# Tuning a helical minibinder against a YD repeat protein

The starting design is a 63-residue, three-helix minibinder lying across the strands and loops of a YD repeat-containing protein from Burkholderiales (possibly a single domain of it). The structures and binding effects described here all come from computer prediction, with nothing measured.

Target: METTLGVVGDNRLRFYQDLHFEYDVHGNVTKRTRGNQKAGTQEVLDLTWNADHQLIESNTTRHGVTQATRYAYDPLGRRVSKSDAFGSTHYLWDGDLMMHSQRGTRQALYIYEPGSFVPLATIQGAGEEHSTYWYQCNQIGAPLDHRRTGPRGLGRTTAYS

Starting binder: MTFKEFKRRIEKLRDLKRENPDEVKENQALLKLKKVRKKFLEQKEKFSKREVEIFDEIILEIL

A model of the two together, with the target as the first chain:
Amino acid sequence: METTLGVVGDNRLRFYQDLHFEYDVHGNVTKRTRGNQKAGTQEVLDLTWNADHQLIESNTTRHGVTQATRYAYDPLGRRVSKSDAFGSTHYLWDGDLMMHSQRGTRQALYIYEPGSFVPLATIQGAGEEHSTYWYQCNQIGAPLDHRRTGPRGLGRTTAYS
Amino acid sequence: MTFKEFKRRIEKLRDLKRENPDEVKENQALLKLKKVRKKFLEQKEKFSKREVEIFDEIILEIL
């Protein structure tokens, strides 16, 4: 993941990461370059920020291949979408609680106790026409079968996002 | 607020994201990060360039 920085005698720069930051006038990082181009390990990260200092686009380039991710926010600064080359995930909020996410036909609904930011339960589905998968909180054995009837017809207890 | 306190706060957010890779924690951490980061930027002249770089490296692990 992160490489160890160091100065090596005899000019082997593998341990010295070429770590370079560029900033906008507000102090947001607009570019980070790290790694050694000679060793073929260089990674270039290009970042675009909105006026509220929130990240709206990230472009990571490795070995000449760039992967782009884009983000959108509502007027309250909450992230409402994350998009890459493979699709988009959309989020719905109630205050500071993220209540619902959707990517394609897959959905997740999150239930919270009043005053808590830790989910009490999650109901997940991958709907066709009317079919959805739900299940209760997975903080230990809320095991409902996703393909059963009603609120008890939930599938697996894992696989979020 | 001191640099040490800012760093402690964002390290906690980074650790929460690592421990709980679900989208709920990720998005809630980002919302809290916005508040901490805004306050840091308002006070950035108090901090050295190295301190700003350290802060930003941790930020980039969260984003």
């Amino acid at each position: 993941m992160e490489t160890t920085l160091g100065v090596v005698g005899d000019n082997r720069l593998r341990f010295y990461q070429d770590l370079h930051f560029e900033y906008d006038v507000h102090g947001n990082v607009t570019k980070r370059t790290r790694g050694n181009q000679k060793a073929g390990t260089q990674e270039v990260l290009d970042l675009t920020w909105n006026a509220d200092h929130q990240l709206i686009e990230s472009n990571t380039t490795r070995h000449g291949v760039t992967q782009a991710t884009r983000y959108a926010y509502d007027p309250l600064g909450r992230r409402v979408s994350k998009s890459d080359a493979f699709g988009s995930t959309h989020y719905l909020w109630d205050g500071d609680l993220m209540m619902h996410s959707q990517r394609g036909t897959r959905q997740a609904l999150y239930i919270y106790e009043p005053g808590s930011f830790v989910p009490l339960a999650t109901i997940q589905g991958a709907g066709e026409e009317h079919s959805t998968y739900w299940y209760q909180c997975n903080q230990i054995g809320a095991p409902l079968d996703h393909r059963r009837t009603g609120p008890r017809g939930l599938g697996r207890t894992t696989a979020y996002s | 607020m001191t640099f040490k306190e800012f760093k402690r706060r964002i390290e906690k957010l980074r650790d929460l994201k690592r421990e709980n890779p679900d989208e709920v924690k990720e998005n809630q951490a980002l919302l809290k990060l916005k508040k901490v980061r805004k306050k840091f930027l308002e006070q950035k002249e108090k901090f050295s360039k190295r301190e700003v770089e350290i802060f930003d490296e941790i930020i980039l692990e969260i984003l």

The binder's second helix makes most of the contacts. At its start, Glu23 and Val24 sit by the target's Tyr110. Further along, Leu31 rests on the target's Arg78, Trp93 and Asp96, while Arg37 lies against the target's Trp49 and hydrogen bonds to Asn28 and the His53 backbone. The third helix and tail add Leu60, on the target's Arg32 and Leu45, and Leu63, on its Trp49 and Leu55. Every edit is to the binder.

## Design 1

Changing glutamate 23 to isoleucine, valine 24 to asparagine and leucine 63 to histidine gives a design predicted to bind worse than the start. Isoleucine cannot make glutamate's hydrogen bonds to the target's Ser101 and Tyr110. Asn24 trades nonpolar packing for hydrogen bonds, His63 loses the target's Trp49, and the binder shifts.

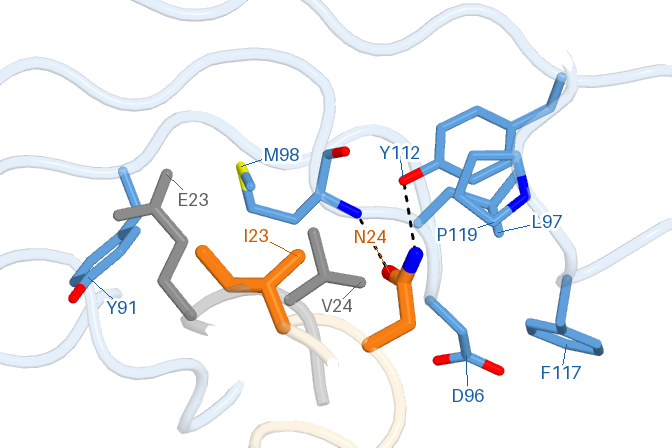
Glutamate 23 to isoleucine and valine 24 to asparagine near the target's Tyr91, Met98 and Tyr112, with old side chains gray, new ones orange and target residues blue. Only one of the repeated predictions is pictured each time, with dashes for its possible hydrogen bonds; the description keeps to bonds found in a majority of the models.

## Design 2

With glutamate 23 to leucine, glutamate 26 to aspartate and asparagine 27 to serine, predicted binding is worse. Leu23 only grazes the target's Tyr110 and Tyr112, again without hydrogen bonds. The shorter Asp26 loses the salt bridge to the target's Lys82, and Ser27 keeps Trp93 but loses Tyr91.

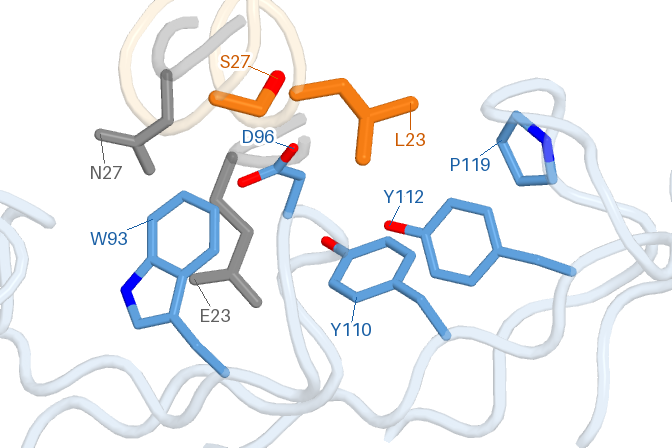
Glutamate 23 to leucine and asparagine 27 to serine by the target's Trp93 and Tyr110, with the old binder overlaid on the new pose.

## Design 3

Leucine 31 to methionine, glutamate 53 to aspartate and leucine 63 to glycine are together predicted to bind far worse. Met31 keeps the same neighbours, and Asp53 gains a hydrogen bond to the target's Tyr23. Gly63 is the likelier problem, having no side chain to cover the target's Trp49 and Leu55.

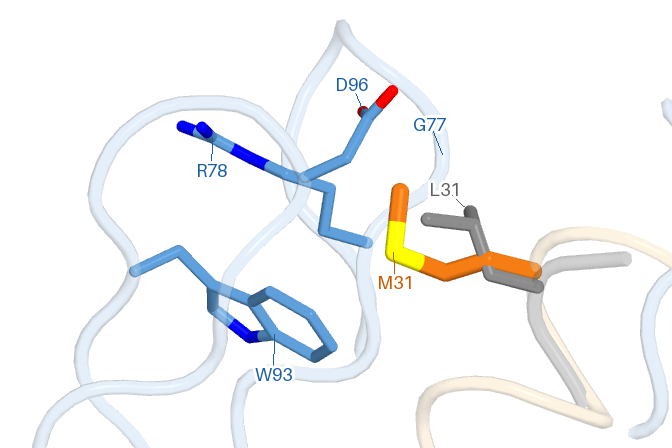
Leucine 31 to methionine beside the target's Arg78, Trp93 and Asp96.

## Design 4

Next come lysine 34 to leucine and arginine 37 to threonine, and the prediction is far worse. The binder settles in a different place, with Leu34 on the target's Phe21 and Tyr23, and Thr37 on its Leu13 and Tyr16. Arginine's long reach and hydrogen bonds may have helped fix the original placement.

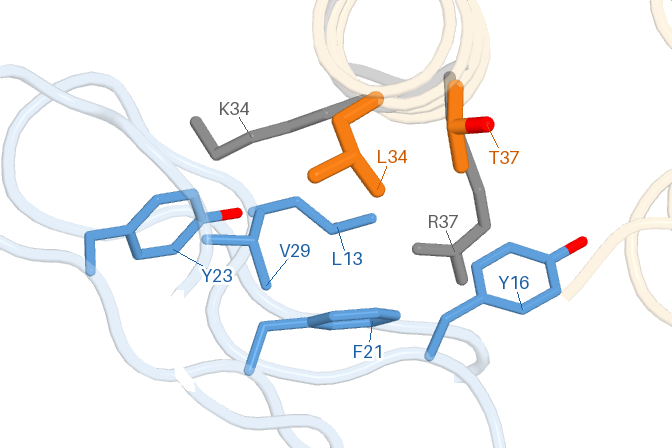
Arginine 37 to threonine and lysine 34 to leucine near the target's Tyr16, Phe21 and Tyr23, with the old binder overlaid on the new pose.

## Design 5

Glutamate 26 to lysine with leucine 41 to phenylalanine leaves predicted binding about the same. Phe41 lies on the target's Gly27 and His53, as leucine did. Lys26 replaces a salt bridge with a positive charge near the target's Arg79 and Lys82, which suggests that the bridge is dispensable.

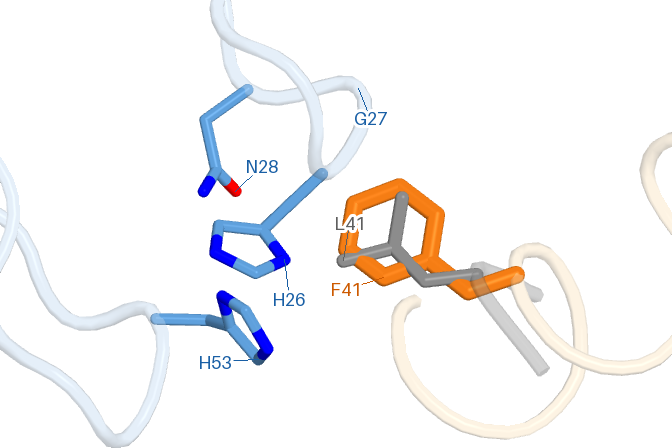
Leucine 41 to phenylalanine by the target's Gly27 and His53.

## Design 6

A design with glutamate 23 to tryptophan, asparagine 27 to glutamate and leucine 31 to tryptophan is predicted to bind far worse. Trp23 packs around the target's Thr89 and Ser101 without glutamate's hydrogen bonds. Glu27 and Trp31 gain bonds to the target's Tyr91 and Asp96, respectively, but the binder shifts, perhaps to accommodate two bulky rings.

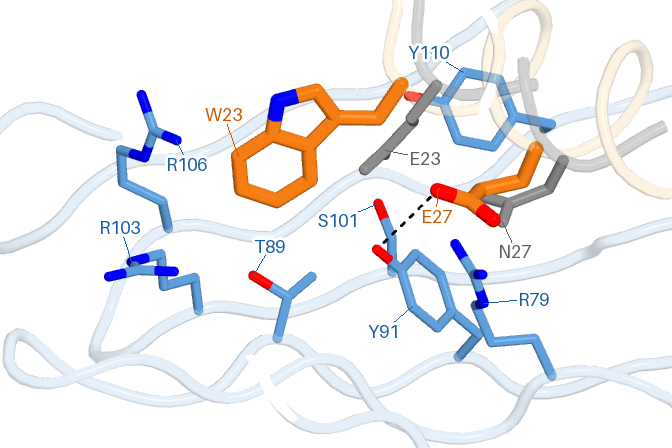
Glutamate 23 to tryptophan and asparagine 27 to glutamate near the target's Thr89, Tyr91 and Ser101.

## Design 7

Combining valine 24 to leucine, arginine 37 to valine and glutamate 57 to phenylalanine makes predicted binding far worse. No reliable placement emerges, so the new contacts cannot be read. Valine could not supply Arg37's side-chain hydrogen bonds, though any of the edits might contribute.

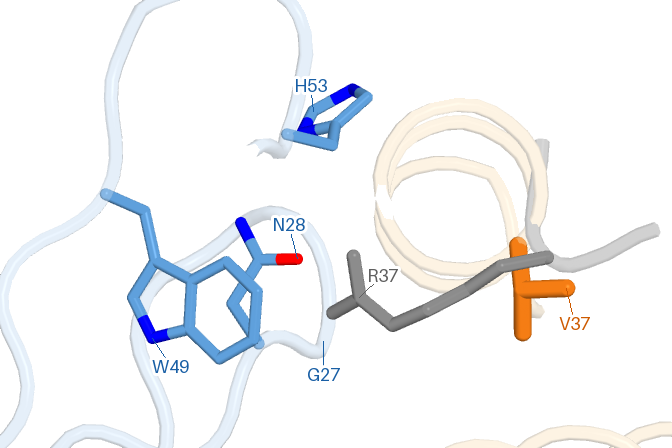
Arginine 37 to valine, overlaid on the earlier pose by the target's Asn28, Trp49 and His53.

## Design 8

Arginine 37 to leucine plus leucine 60 to aspartate is also predicted to bind far worse, with the binder's position left uncertain. In the starting arrangement, these edits would remove Arg37's hydrogen bonds and put a charge against the target's nonpolar Leu45.

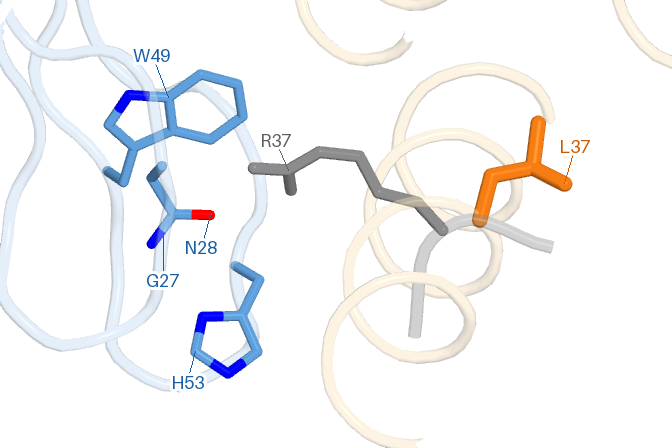
Arginine 37 to leucine, overlaid on the earlier pose by the target's Asn28, Trp49 and His53.

## Design 9

For valine 24 to leucine and leucine 60 to alanine, the predicted result is far worse. Leu24 spreads further, adding the target's Met98, Tyr112 and Tyr135. Ala60, however, hardly reaches the target's Arg32 and Leu45, and that lost packing plausibly explains the drop.

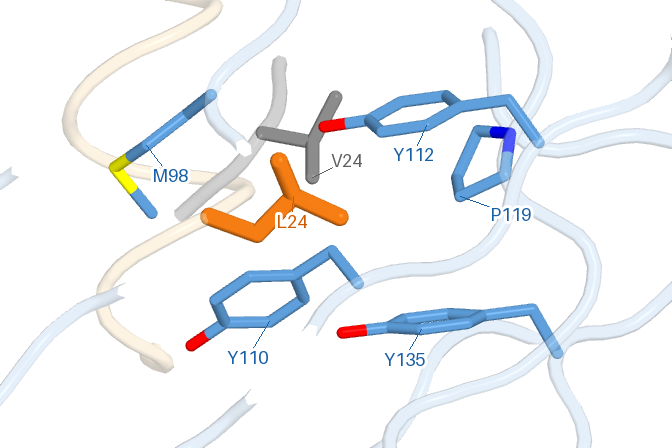
Valine 24 to leucine among the target's Met98, Tyr110, Tyr112 and Pro119.

## Design 10

Glutamate 26 to aspartate, asparagine 27 to aspartate and leucine 30 to asparagine make little difference to predicted binding. Asp26 and Asn30 merely brush the target's Arg79, while Asp27 sits on its Trp93 and Met98. This stretch appears tolerant. The starting design remains the running best.

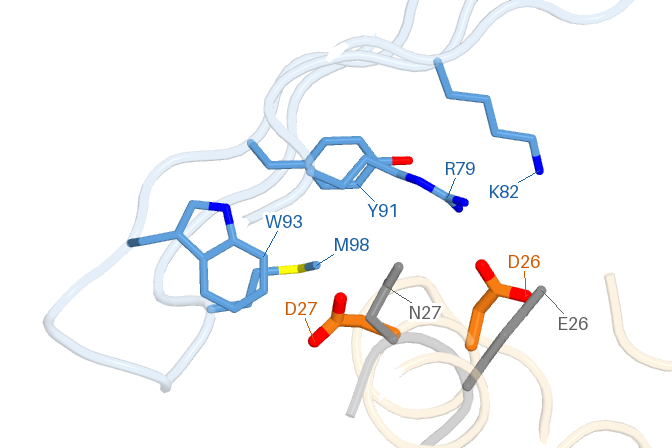
Asparagine 27 to aspartate and glutamate 26 to aspartate near the target's Arg79, Lys82 and Trp93.

## Design 11

After lysine 34 to arginine and leucine 41 to serine, predicted binding is roughly unchanged. Arg34 stays on the target's Gln54, and Ser41 makes no lasting contact. Since designs with both phenylalanine and serine at 41 hold level, that position probably contributes little.

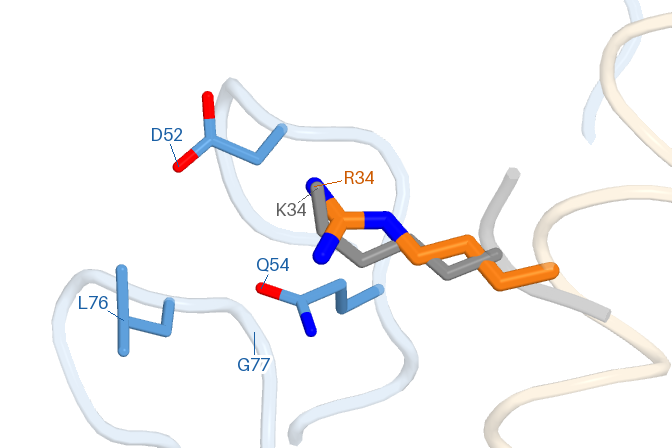
Lysine 34 to arginine by the target's Gln54 and Gly77.

## Design 12

Glutamate 23 to aspartate with lysine 44 to arginine is predicted to bind better. Asp23 keeps the hydrogen bond to the target's Ser101 and packs on its Tyr91 and Met98, so a shorter acid seems to suit this hydroxyl-lined spot. Arg44 rests on the target's Gly27 in place of lysine's bond to the His26 backbone. The binder's Val24 and Asn27 also pick up Met98. Neither edit is tested alone, and both carry forward in the new running best.

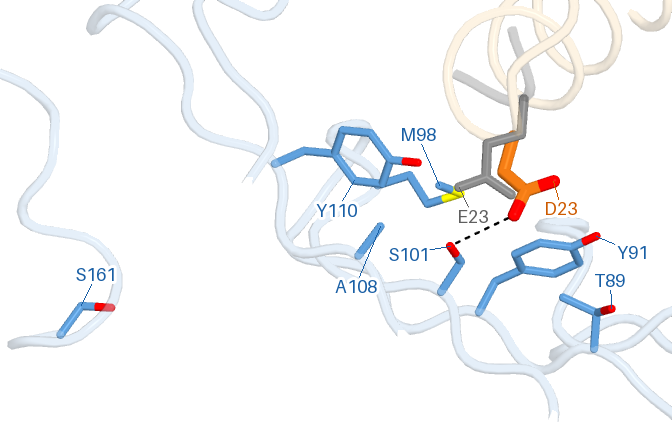
Glutamate 23 to aspartate by the target's Tyr91, Met98 and Ser101.

## Design 13

Against this running best, glutamate 26 to aspartate, arginine 37 to histidine and arginine 44 to glutamate give far worse predicted binding. Asp26 and Glu44 lose contact with the target, and His37 only skims its Asn28. Aspartate 26 was tolerated in design 10, so suspicion falls on the two lost arginines.

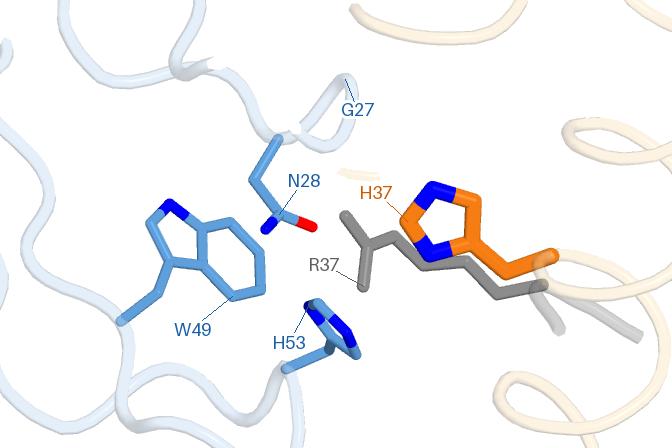
Arginine 37 to histidine near the target's Asn28, Trp49 and His53.

## Design 14

Glutamine 28 to arginine, arginine 50 to glutamate and leucine 63 to methionine are predicted to bind about as well as the running best. Arg28 packs on the target's Phe117 instead of bonding to its backbone, and Glu50 lets go of its Tyr16. Met63 still covers the target's Trp49 and Leu55, suggesting that another sizeable nonpolar side chain can do leucine's job.

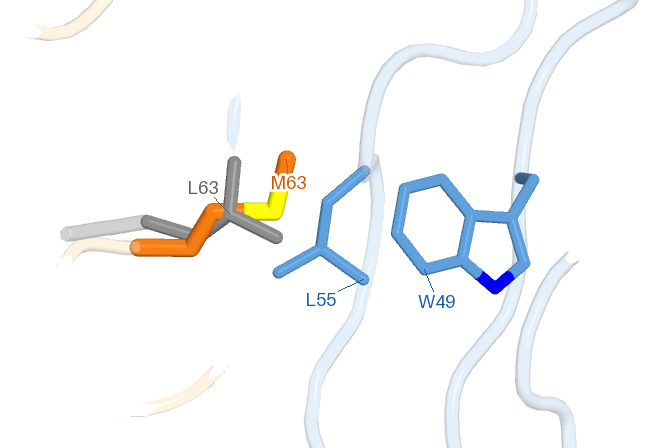
Leucine 63 to methionine against the target's Trp49 and Leu55.

## Design 15

With valine 24 to leucine, lysine 25 to alanine and lysine 34 to glutamine, the design is predicted to bind better. Leu24 adds the target's Tyr112 to valine's contacts with Met98, Tyr110 and Pro119, probably filling that patch more fully. Ala25 gives up the target's Tyr135, while Gln34 turns a glancing contact into a hydrogen bond to its Gly77 backbone. Leucine 24 also appeared in designs 7 and 9, but there Arg37 or Leu60 was removed. All three edits join the running best.

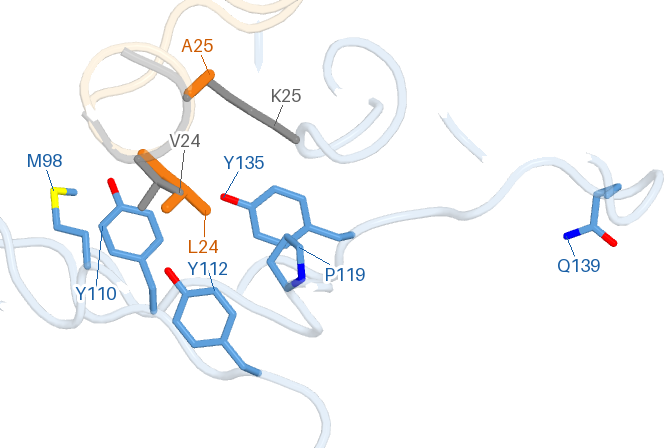
Valine 24 to leucine and lysine 25 to alanine near the target's Tyr110, Tyr112 and Tyr135.

## Design 16

Predicted binding is worse with glutamate 26 to phenylalanine, arginine 37 to tyrosine and leucine 41 to isoleucine. Phe26 loses the salt bridge to the target's Lys82, and Ile41 loses its His53. Tyr37 still bonds to the target's Asn28 and packs on Trp49, but misses the bond to the His53 backbone. This partial mimicry may be why the drop is smaller than with other replacements at 37.

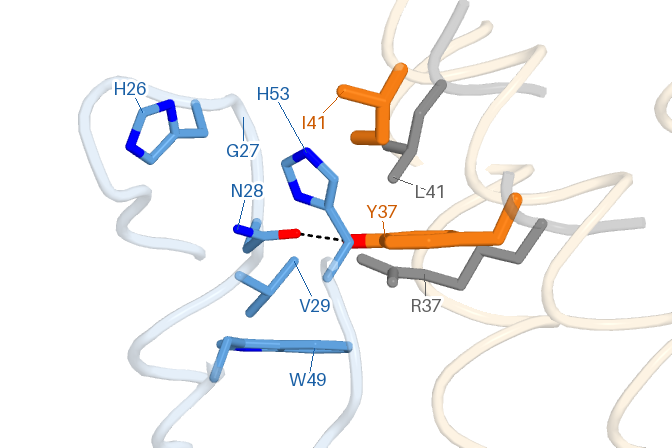
Arginine 37 to tyrosine and leucine 41 to isoleucine by the target's Asn28, Trp49 and His53.

## Design 17

Aspartate 22 to methionine and leucine 60 to arginine yield a design predicted to bind far worse, with no dependable docking position. Methionine cannot keep aspartate's hydrogen bond to the target's Tyr135, and Arg60 would bring a positive charge up to its Arg32.

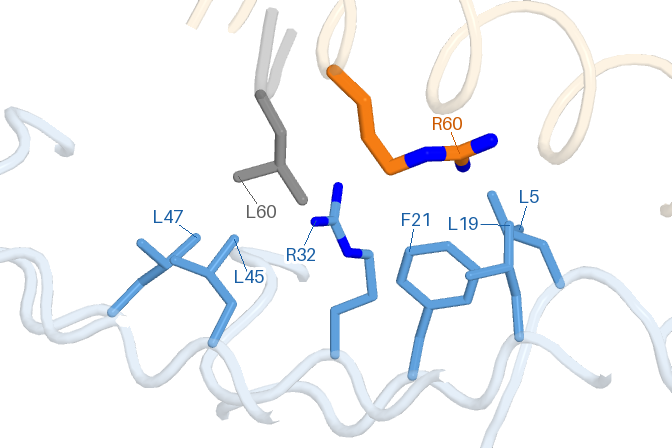
Leucine 60 to arginine near the target's Arg32, Leu45 and Leu47.

## Design 18

Leucine 16 to tyrosine, aspartate 22 to asparagine and arginine 50 to glutamate leave predicted binding about where it was. Positions 16 and 50 have no stable contact before or after. Asn22 drops the bond to the target's Tyr135 at no apparent cost, which points to Arg60 as the larger problem in design 17.

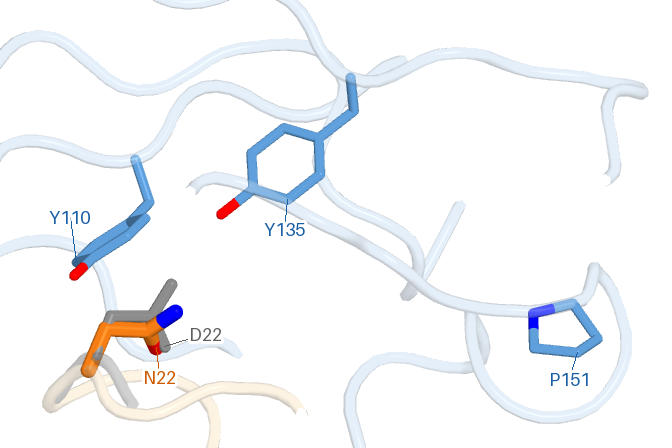
Aspartate 22 to asparagine near the target's Tyr135.

## What this target wants

Design 15 is the best overall, with a confidently modelled interface, and is predicted to bind far better than the start. It carries Asp23, Leu24, Ala25, Gln34 and Arg44.

Final binder: MTFKEFKRRIEKLRDLKRENPDDLAENQALLKLQKVRKKFLEQREKFSKREVEIFDEIILEIL

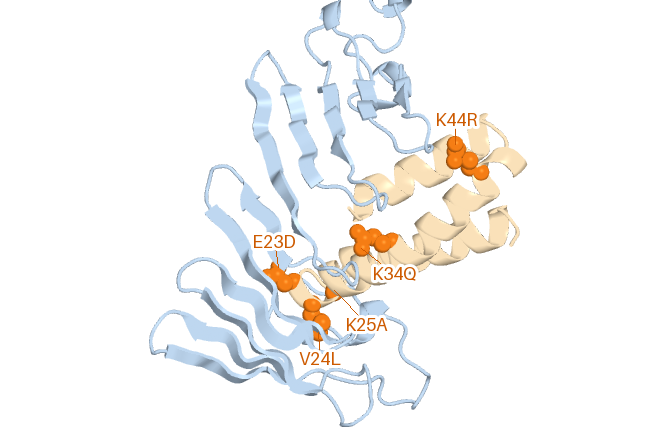
The final complex, with the target pale blue, the binder pale orange and side chains that differ from the start as orange spheres.

Because edits always came in groups, each position's role is an inference. The predictions most consistently favor keeping the binder's Arg37, which spans the target's Asn28, Trp49 and His53, and Leu60, which packs by the target's Arg32. At binder position 63 they favor leucine or methionine over the target's Trp49 and Leu55.

At the other end of the interface, they favor a short acid at binder position 23 to bond with the target's Ser101, and leucine at 24 for the patch around its Tyr110. Glutamine at 34 and arginine at 44 accompany the predicted gains, and Leu31 is sensibly left alone. Binder positions 26, 30, 41 and 50 look more forgiving.

The changes to avoid, by these predictions, are replacing Arg37, shrinking or charging Leu60, putting glycine or histidine at 63, and placing a nonpolar or bulky side chain at 23.